# Reading a minibinder interface, swap by swap

The starting design is an 88-residue helical minibinder that has no reliably predicted position on its target, the protein with UniProt accession Q9BQP7. Every complex here is modeled, and every binding outcome is predicted from those structures rather than measured.

Target sequence: VPQNWFPIFNPERSDKPNASDPSVPLKIPLQRNVIPSVTRVLQQTMTKQQVFLLERWKQRMILELGEDGFKEYTSNVFLQGKRFHEALESILSPQETLKERDENLLKSGYIESVQHILKDVSGVRALESAVQHETLNYIGLLDCVAEYQGKLCVIDWKTSEKPKPFIQSTFDNPLQVVAYMGAMNHDTNYSFQVQCGLIVVAYKDGSPAHPHFMDAELCSQYWTKWLLRLEEYTEKKKNQ

Starting binder: SPERLEEIIRKLEEAVKLFEEGKIEEALDILWEVLEELLELIEETGDPELFEILLRVFEALDLIDEGRPEEAIRILEEAIRRLEELIE

Backbone model:
């Protein structure tokens, strides 16, 4: 049990916004400061098992591709992920013009893969938007807040050519989602809260993406685990 | 590939037997091999059921670290049943 418990949900906030809200999704800019990001906390608190599995995967890939081939592979995976997120932000933004963007950004297997998911997404409230938990002292950049099949979710988009391009994304995705959720629910830049999460895994070949829905109870369970990781990070920094 | 799933099942069964015999380090070595093979299959297939099974194996590893091997064994036996269902 975490020593510095804090609730993931905020009872003073509604998960049902006013119908007359502006149609432009929030995009809170990320401000650099001394408090850690969610991804840094997770990276610095990886278990011995996670480190071992990542290193075994890396060595196998180097054996197959060579060191230069592995470097090129990982750079390409990162670039494809970045392009995927840019394309999704463009598709989900009502103000985005496609004329000034590379049309190849929108023509990818990953975008085809998520089409059936996007049909169920509506009411976009935030895109690529910063969150800060001022009490617990961490920040993040969430991908999307929108309704999925009628439920308001923090949505995290993942690409998968191979399910483990980065160990953080594979094992810690639920922790990342709930950390963003908890921060958003207590961030003064937001006037509403979210109680559900969605992780969407898109595939390079265009196969239908897999959604992984997290209801409020599951989010609360992962929130406890996130708090333990944040405590571990804080203790490590005290000993430096 | 049914052959690879069958091999994972055999390794999990061997790990459970080793845990029951108190041979913790040998069982853990096998669980590490299972995790590597599951990661390969998830990479190749994108099967969310395999990812859920992977998480169960990690949960078992955590329980072993906490000194709760009987609970870890029950989780591993559930993982075996779920893998058998994928073959059928």
């Amino acid at each position: 049990v975490p020593q510095n418990w804090f609730p993931i949900f905020n009872p003073e906030r509604s998960d049902k916004p006013n119908a007359s809200d502006p149609s432009v999704p929030l995009k809170i800019p990320l401000q650099r400061n001394v408090i850690p990001s969610v991804t840094r906390v997770l990276q610095q608190t990886m278990t011995k098992q996670q480190v071992f599995l990542l290193e075994r995967w890396k060595q196998r890939m180097i054996l197959e591709l060579g060191e230069d081939g592995f470097k090129e592979y990982t750079s390409n995976v990162f670039l494809q992920g970045k392009r995927f997120h840019e394309a999704l932000e463009s598709i989900l933004s009502p103000q985005e013009t496609l004329k000034e963007r590379d049309e190849n950004l929108l023509k990818s297997g990953y975008i085809e893969s998520v089409q059936h998911i996007l049909k169920d997404v509506s009411g976009v409230r935030a895109l690529e938007s910063a969150v800060q938990h001022e009490t617990l002292n961490y920040i993040g950049l969430l991908d999307c807040v929108a309704e999925y099949q009628g439920k308001l979710c923090v949505i995290d988009w993942k690409t998968s050519e191979k399910p483990k391009p980065f160990i953080q994304s594979t094992f810690d995705n639920p922790l990342q989602v709930v950390a963003y959720m908890g921060a958003m629910n207590h961030d003064t830049n937001y006037s509403f809260q979210v109680q559900c999460g969605l992780i969407v895994v898109a595939y390079k070949d265009g196969s239908p993406a897999h959604p992984h829905f997290m209801d409020a109870e599951l989010c609360s369970q992962y929130w406890t685990k996130w708090l333990l990781r944040l405590e571990e990070y804080t203790e490590k920094k005290k000993n430096q | 590939s049914p052959e690879r799933l069958e091999e994972i099942i055999r390794k999990l069964e061997e790990a459970v037997k080793l845990f029951e015999e108190g041979k913790i380090e040998e069982a853990l070595d096998i669980l590490w091999e299972v995790l590597e093979e599951l990661l390969e299959l998830i990479e190749e297939t994108g099967d969310p059921e395999l990812f859920e099974i992977l998480l169960r194996v990690f949960e078992a590893l955590d329980l072993i670290d906490e000194g709760r091997p009987e609970e870890a064994i029950r989780i591993l036996e559930e993982a075996i049943r779920r893998l058998e269902e994928l073959i059928e």

Each round applies its swaps to the best design so far, the incumbent. Swaps are always in the binder, and target residues are labeled as such.

## Round 1: F51Y, E59W

With F51Y and E59W, the predicted interface is likely just as poor as the incumbent's. Both swaps are on helix 3, where one adds a hydroxyl to a ring and the other replaces an acid with a bulky indole. Neither design settles convincingly onto the target, so there are no contacts to interpret. The starting design stays.

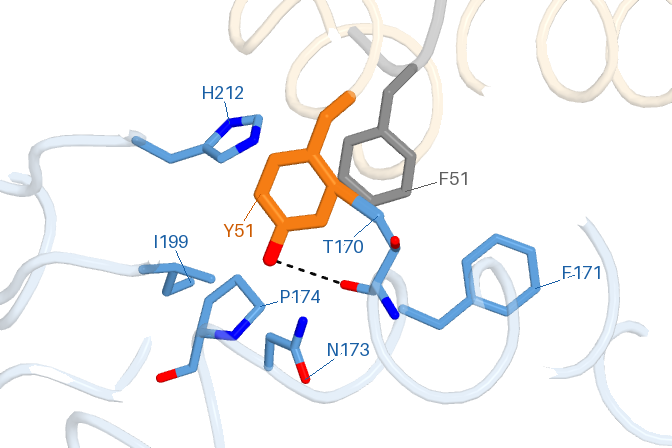
F51Y with the old side chain in gray, the new one in orange, and target T170, F171, N173, P174, I199 and H212 in blue. Dashes in these pictures mark polar contacts in a single prediction; the text goes by what most predictions agree on, which may be fewer bonds.

## Round 2: L28I, F51Y

The L28I, F51Y variant looks like a far better binder in the prediction and becomes the incumbent. There is now a credible pose: I28 on helix 2 rests against target F166 and Q168, while Y51 on helix 3 meets target F52.

A branched hydrocarbon and an aromatic ring are both sensible partners for exposed phenylalanines. F51Y did not help alongside E59W, but neither of the present swaps has been tried alone, so the credit stays with the pair.

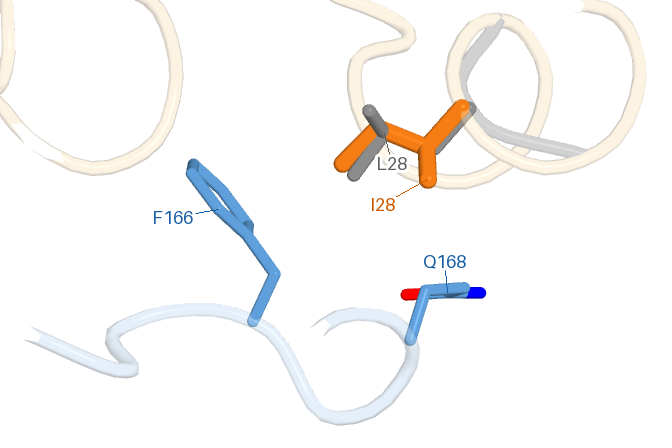
L28I beside target F166 and Q168, with the previous binder overlaid on the new pose.

## Round 3: I28Y, L39M, E59D

Placing I28Y, L39M and E59D in the incumbent shifts predicted binding slightly for the worse. Y28 keeps target F166 and Q168 as neighbors and adds a hydrogen bond to target S169. Farther along helix 2, M39 covers target K48, Q49 and F52 just as leucine did, and binder E43 picks up target K48. Neither acid at position 59 makes a lasting contact.

These contacts don't explain the dip, though they show that an extra hydrogen bond guarantees nothing. No swap is kept.

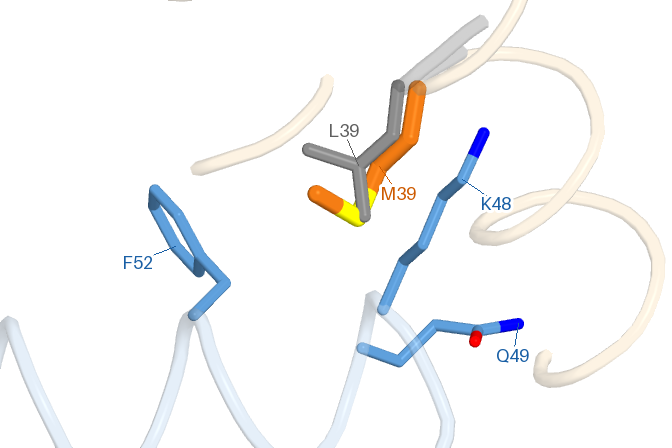
L39M beside target K48, Q49 and F52.

## Round 4: I28L, L39V, F58M, E59D, E66Y

The modeled interface with I28L, L39V, F58M, E59D and E66Y is likely a little better than the incumbent's, and all five carry forward. The restored L28 still touches target F166 and Q168, so isoleucine isn't essential there. On helix 3, M58 retains target F52 and L53, D59 stays unengaged, and Y66 lies against target P163, which glutamate only grazed. Binder D29 gains a hydrogen bond to target Q168.

There are costs: the shorter V39 and binder L55 both lose target F52, and binder W32 loses its packing and backbone hydrogen bond with target Q49. The ring-on-proline contact and the new hydrogen bond may narrowly outweigh them.

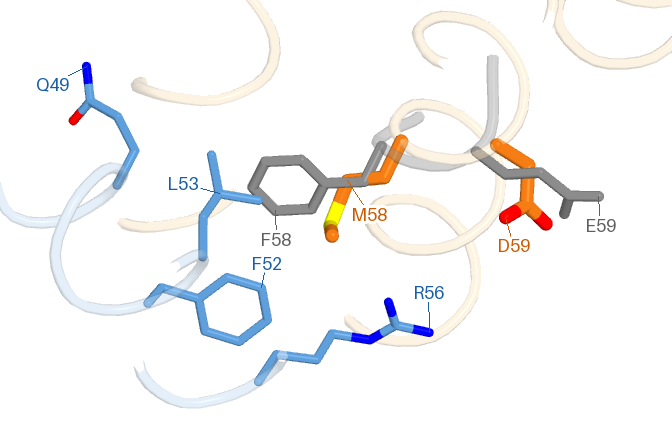
F58M and E59D with target Q49, F52, L53 and R56.

## Round 5: L28T

The L28T variant is predicted to be a far worse binder and is dropped. Leucine lay against target F166 and Q168, whereas with threonine the whole binder lacks a dependable pose. Because this is a single swap, the effect belongs to position 28. Threonine is probably too short and polar to cover the target's phenyl ring.

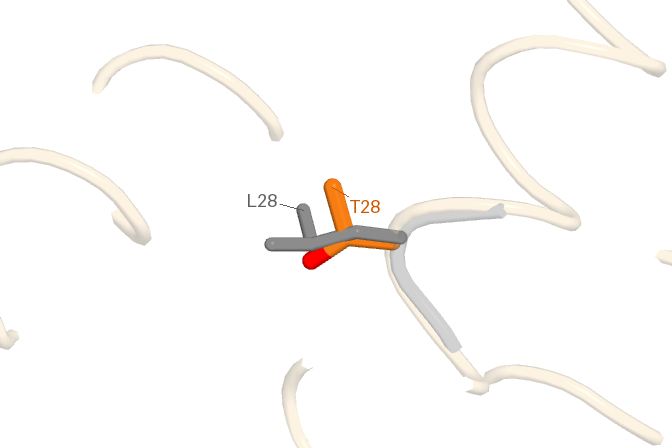
L28T with the previous binder overlaid on the new pose and no target residue near enough to draw.

## Round 6: V39I

V39I nudges predicted binding in a favorable direction and joins the incumbent. Valine touched target K48 and Q49, while isoleucine, one carbon larger, touches target Q49 and F52. Binder W32 recovers its packing and backbone hydrogen bond with target Q49, which binder L35 now contacts too. The extra reach plausibly helps seat this stretch of helix 2.

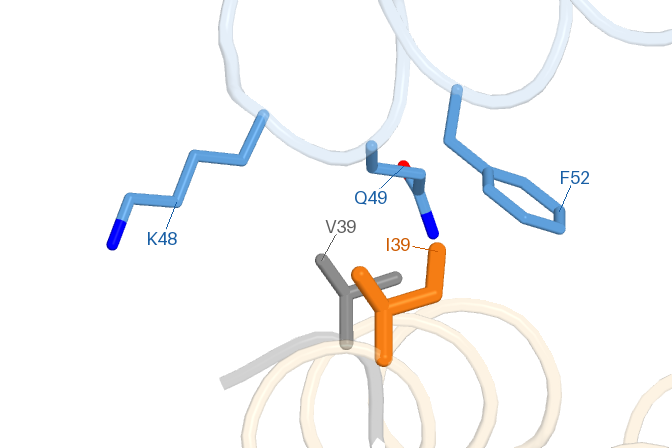
V39I beside target K48, Q49 and F52.

## Round 7: I24P, I39L

With I24P and I39L, the computed interface is likely on a par with the incumbent's, so neither is adopted. P24 keeps isoleucine's contact with target F166, and L39 keeps target Q49 and F52. Proline usually disrupts a helix, but position 24 is near the start of helix 2, where its missing backbone NH should matter less.

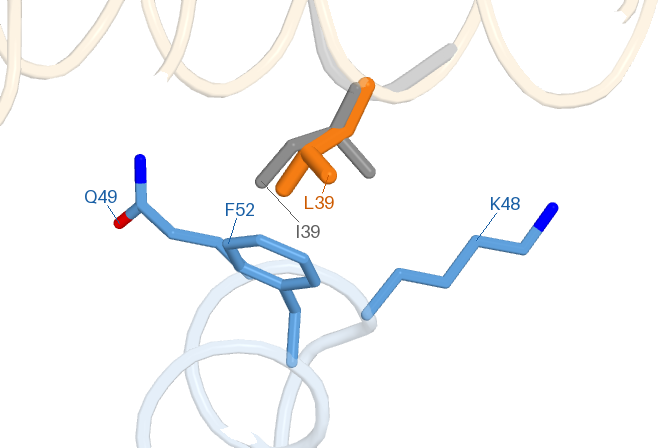
I39L beside target Q49 and F52.

## Round 8: I39L, D62E

The I39L, D62E variant looks neither better nor worse in predicted binding, and the incumbent stays. L39 again meets target Q49 and F52. On helix 3, either acid at position 62 forms a salt bridge with target K162, suggesting that the flexible lysine accommodates both lengths. Binder L35 loses target L53 at no evident net cost.

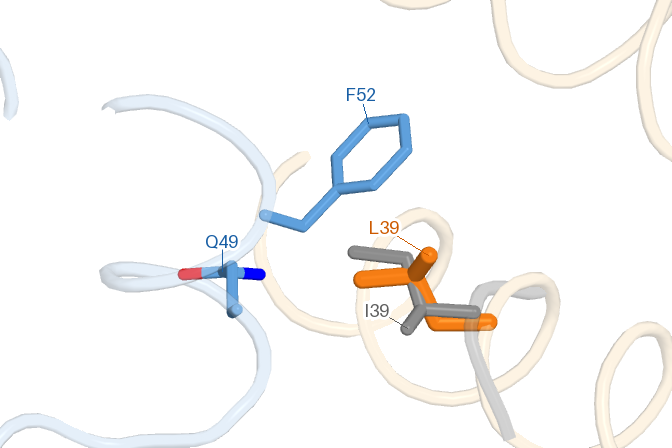
I39L with target Q49 and F52 alongside.

## Round 9: E25T, D29Q, L55W, Y66S

Together, E25T, D29Q, L55W and Y66S shift predicted binding sharply for the worse and are discarded. No trustworthy pose remains. All four original residues had target partners: F166 and Q168 for binder E25, a hydrogen bond to Q168 for binder D29, R56 for binder L55, and P163 for binder Y66. Lost packing or crowding by tryptophan could be responsible, but the effects can't be separated.

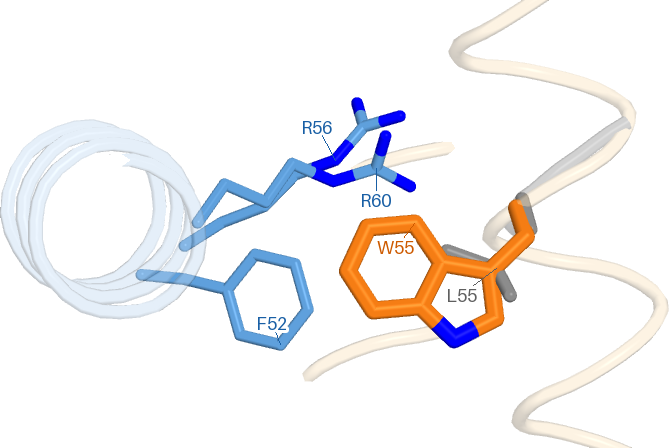
L55W with target F52, R56 and R60.

## Round 10: E36M, I39L

The predicted interface for E36M with I39L is likely about equal to the incumbent's, and neither swap is kept. On helix 2, M36 lies against target K48 and Q49, where glutamate only brushed the latter. L39 adds target K48 to that position's existing partners.

Elsewhere, new hydrogen bonds link binder E25 to target Q168 and binder Y51 to target R56, while binder L35 and M58 lose some packing. The gains and losses may simply cancel.

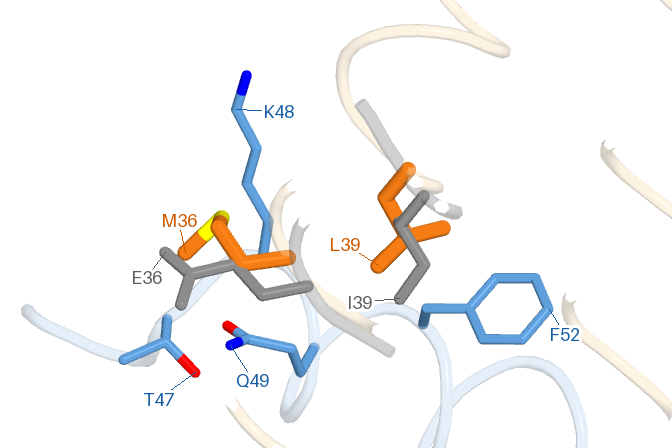
I39L and E36M with target T47, K48, Q49 and F52.

## Round 11: I39L, Y66L

The I39L, Y66L variant looks like a slightly worse binder in the model and is set aside. L39 retains target Q49 and F52, L66 retains target P163, and binder L35 loses target L53. Since I39L has appeared in several neutral variants, suspicion falls on Y66L, but the contacts offer no clear explanation.

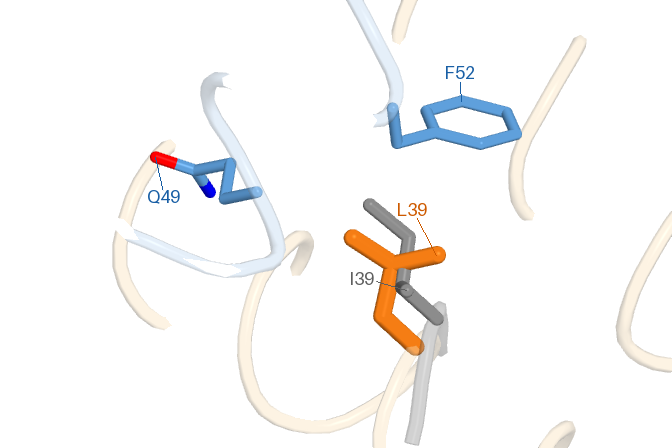
I39L next to target Q49 and F52.

## Round 12: L35M, E52L, M58V, L61W, Y66E

Introducing L35M, E52L, M58V, L61W and Y66E produces a large favorable shift in predicted binding, and all five enter the incumbent. On helix 3, L61 had no stable partner, but W61 reaches target Q168 and hydrogen-bonds to target S169. An indole suits that spot, offering both a broad face and an NH donor.

M35 keeps target Q49 and L53, while the smaller V58 keeps target L53 but gives up target F52 and R56. Binder position 52 stays off the interface. E66 only skims target P163, so a ring there is dispensable in this setting. Binder W32, E36 and I39 gain packing against target Q50, Q49 and K48, respectively. W61 is a tempting explanation, but no variant isolates it.

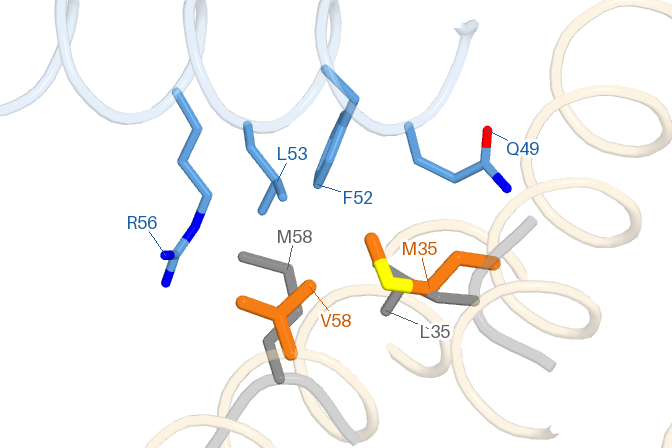
M58V and L35M with target Q49, F52, L53 and R56.

## Round 13: E25Y, W32N, D59E

With E25Y, W32N and D59E, the modeled interface is likely worse than the incumbent's, so the set is rejected. W32, in the middle of helix 2, spanned target Q49, Q50, L53 and F171, but N32 offers only a hydrogen bond to target Q49. E59 loses the salt bridge that D59 made with target R56, although binder D62 picks one up.

Y25 extends its position's reach from target Q168 to target F166 and I167 as well. A reasonable reading is that such gains can't replace the tryptophan's broad nonpolar surface.

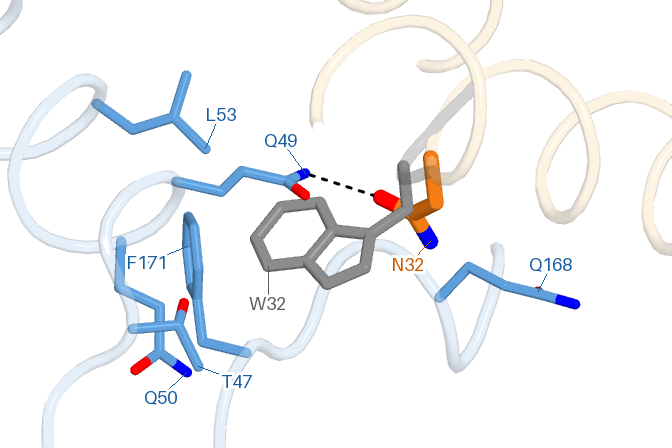
W32N with target T47, Q49, Q50, L53, Q168 and F171.

## Round 14: I24V, E25H, L28W, V58W

The I24V, E25H, L28W, V58W variant is predicted to bind far worse, and the incumbent stands. Previously, binder I24, E25 and L28 together covered target F166 and Q168, and binder V58 touched target L53. Now the binder can't be placed with confidence. Two tryptophans in spots occupied by smaller aliphatic residues may push the surfaces apart, though the other swaps could contribute.

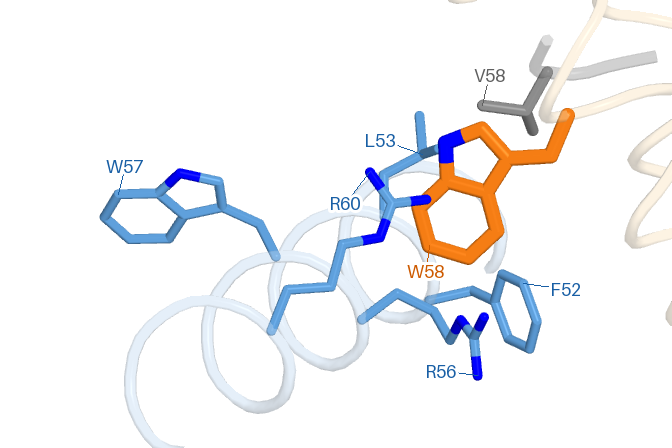
V58W with target F52, L53, R56, W57 and R60.

## Round 15: I24L, V58I

I24L and V58I shift predicted binding steeply downward and are not retained. I24 touched target F166 and V58 touched target L53, but the variant has no reliable placement to compare them with.

Both swaps are chemically conservative, and the contacts leave the result unexplained. Size alone is a weak argument, since earlier incumbents carried phenylalanine and methionine at position 58. What fits may depend on the neighboring residues.

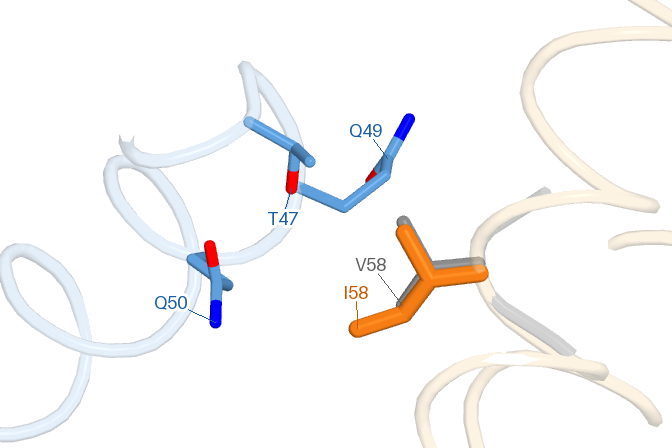
V58I with target T47, Q49 and Q50, and the previous binder overlaid on the new pose.

## Round 16: I24M, D29E, L52E, L55I

The computed interface with I24M, D29E, L52E and L55I is likely slightly better than the incumbent's, and all four are kept. The partners are unchanged: M24 meets target F166, E29 hydrogen-bonds to target Q168, I55 lies against target F52 and R56, and binder E52 has no steady contact. A subtly better fit is possible, as is a benefit from helix-friendly methionine and glutamate, but the contacts don't settle it.

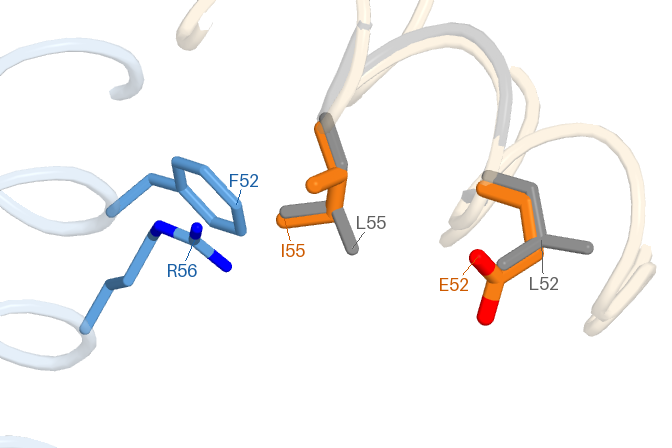
L55I and L52E with target F52 and R56.

## Round 17: L54I

The L54I variant looks like an equivalent binder in the prediction, so leucine stays. Either isomer at this helix 3 position rests against target F52. Binder D62 gains a salt bridge with target K162, while binder W32 loses target F171. Position 54 appears to tolerate either branching pattern.

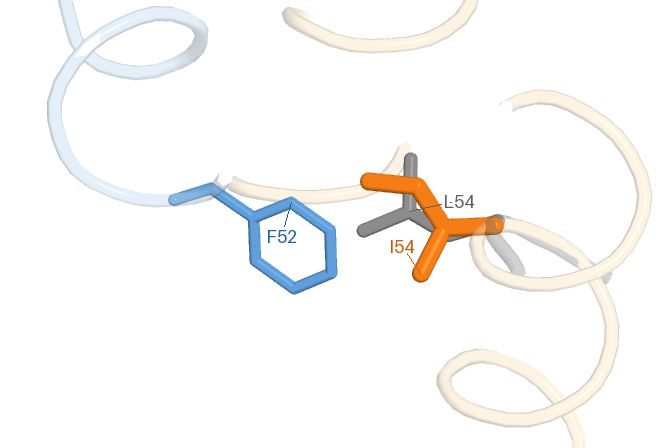
L54I beside target F52.

## The resulting design and what the target wants

The overall best design comes from round 16. It has a confidently modeled interface and is predicted to bind far better than the start. Its net swaps are I24M, D29E, L35M, L39I, F51Y, L55I, F58V, E59D and L61W.

Final binder: SPERLEEIIRKLEEAVKLFEEGKMEEALEILWEVMEELIELIEETGDPELYEILIRVVDAWDLIDEGRPEEAIRILEEAIRRLEELIE

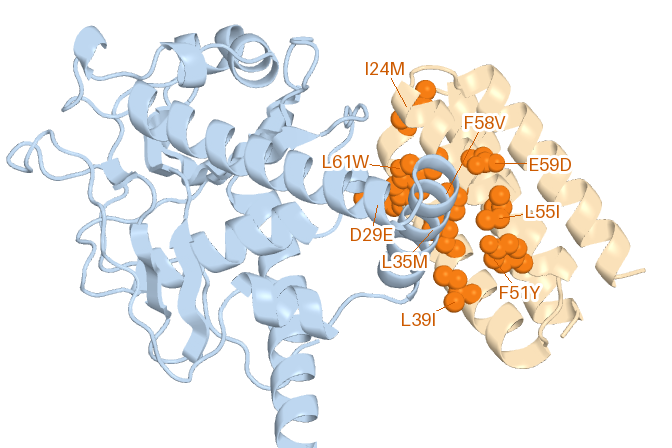
The final complex, with the target in pale blue, the binder in pale orange, and side chains that differ from the start as orange spheres.

The predictions favor a binder whose helices 2 and 3 cover two target patches. Around target F166, Q168 and S169, they favor leucine or isoleucine at binder position 28, flanked by nonpolar M24 and I64. Hydrogen bonds come from binder E29, W61 and D65.

Around target Q49, F52 and L53, they favor medium-sized hydrophobic side chains at binder positions 35, 39, 54 and 55, with Y51 and, in this background, a compact V58. Isoleucine has a slight edge over valine at 39. Binder W32 bridges the two patches, and acids line the rim, with binder E40 and E43 pairing with target K48 and binder D59 with target R56.

The clearest thing to avoid is a small polar residue such as threonine at binder position 28. With less certainty, because those swaps came in groups, the predictions also disfavor shrinking W32, putting tryptophan at 28, 55 or 58, and combining leucine at 24 with isoleucine at 58.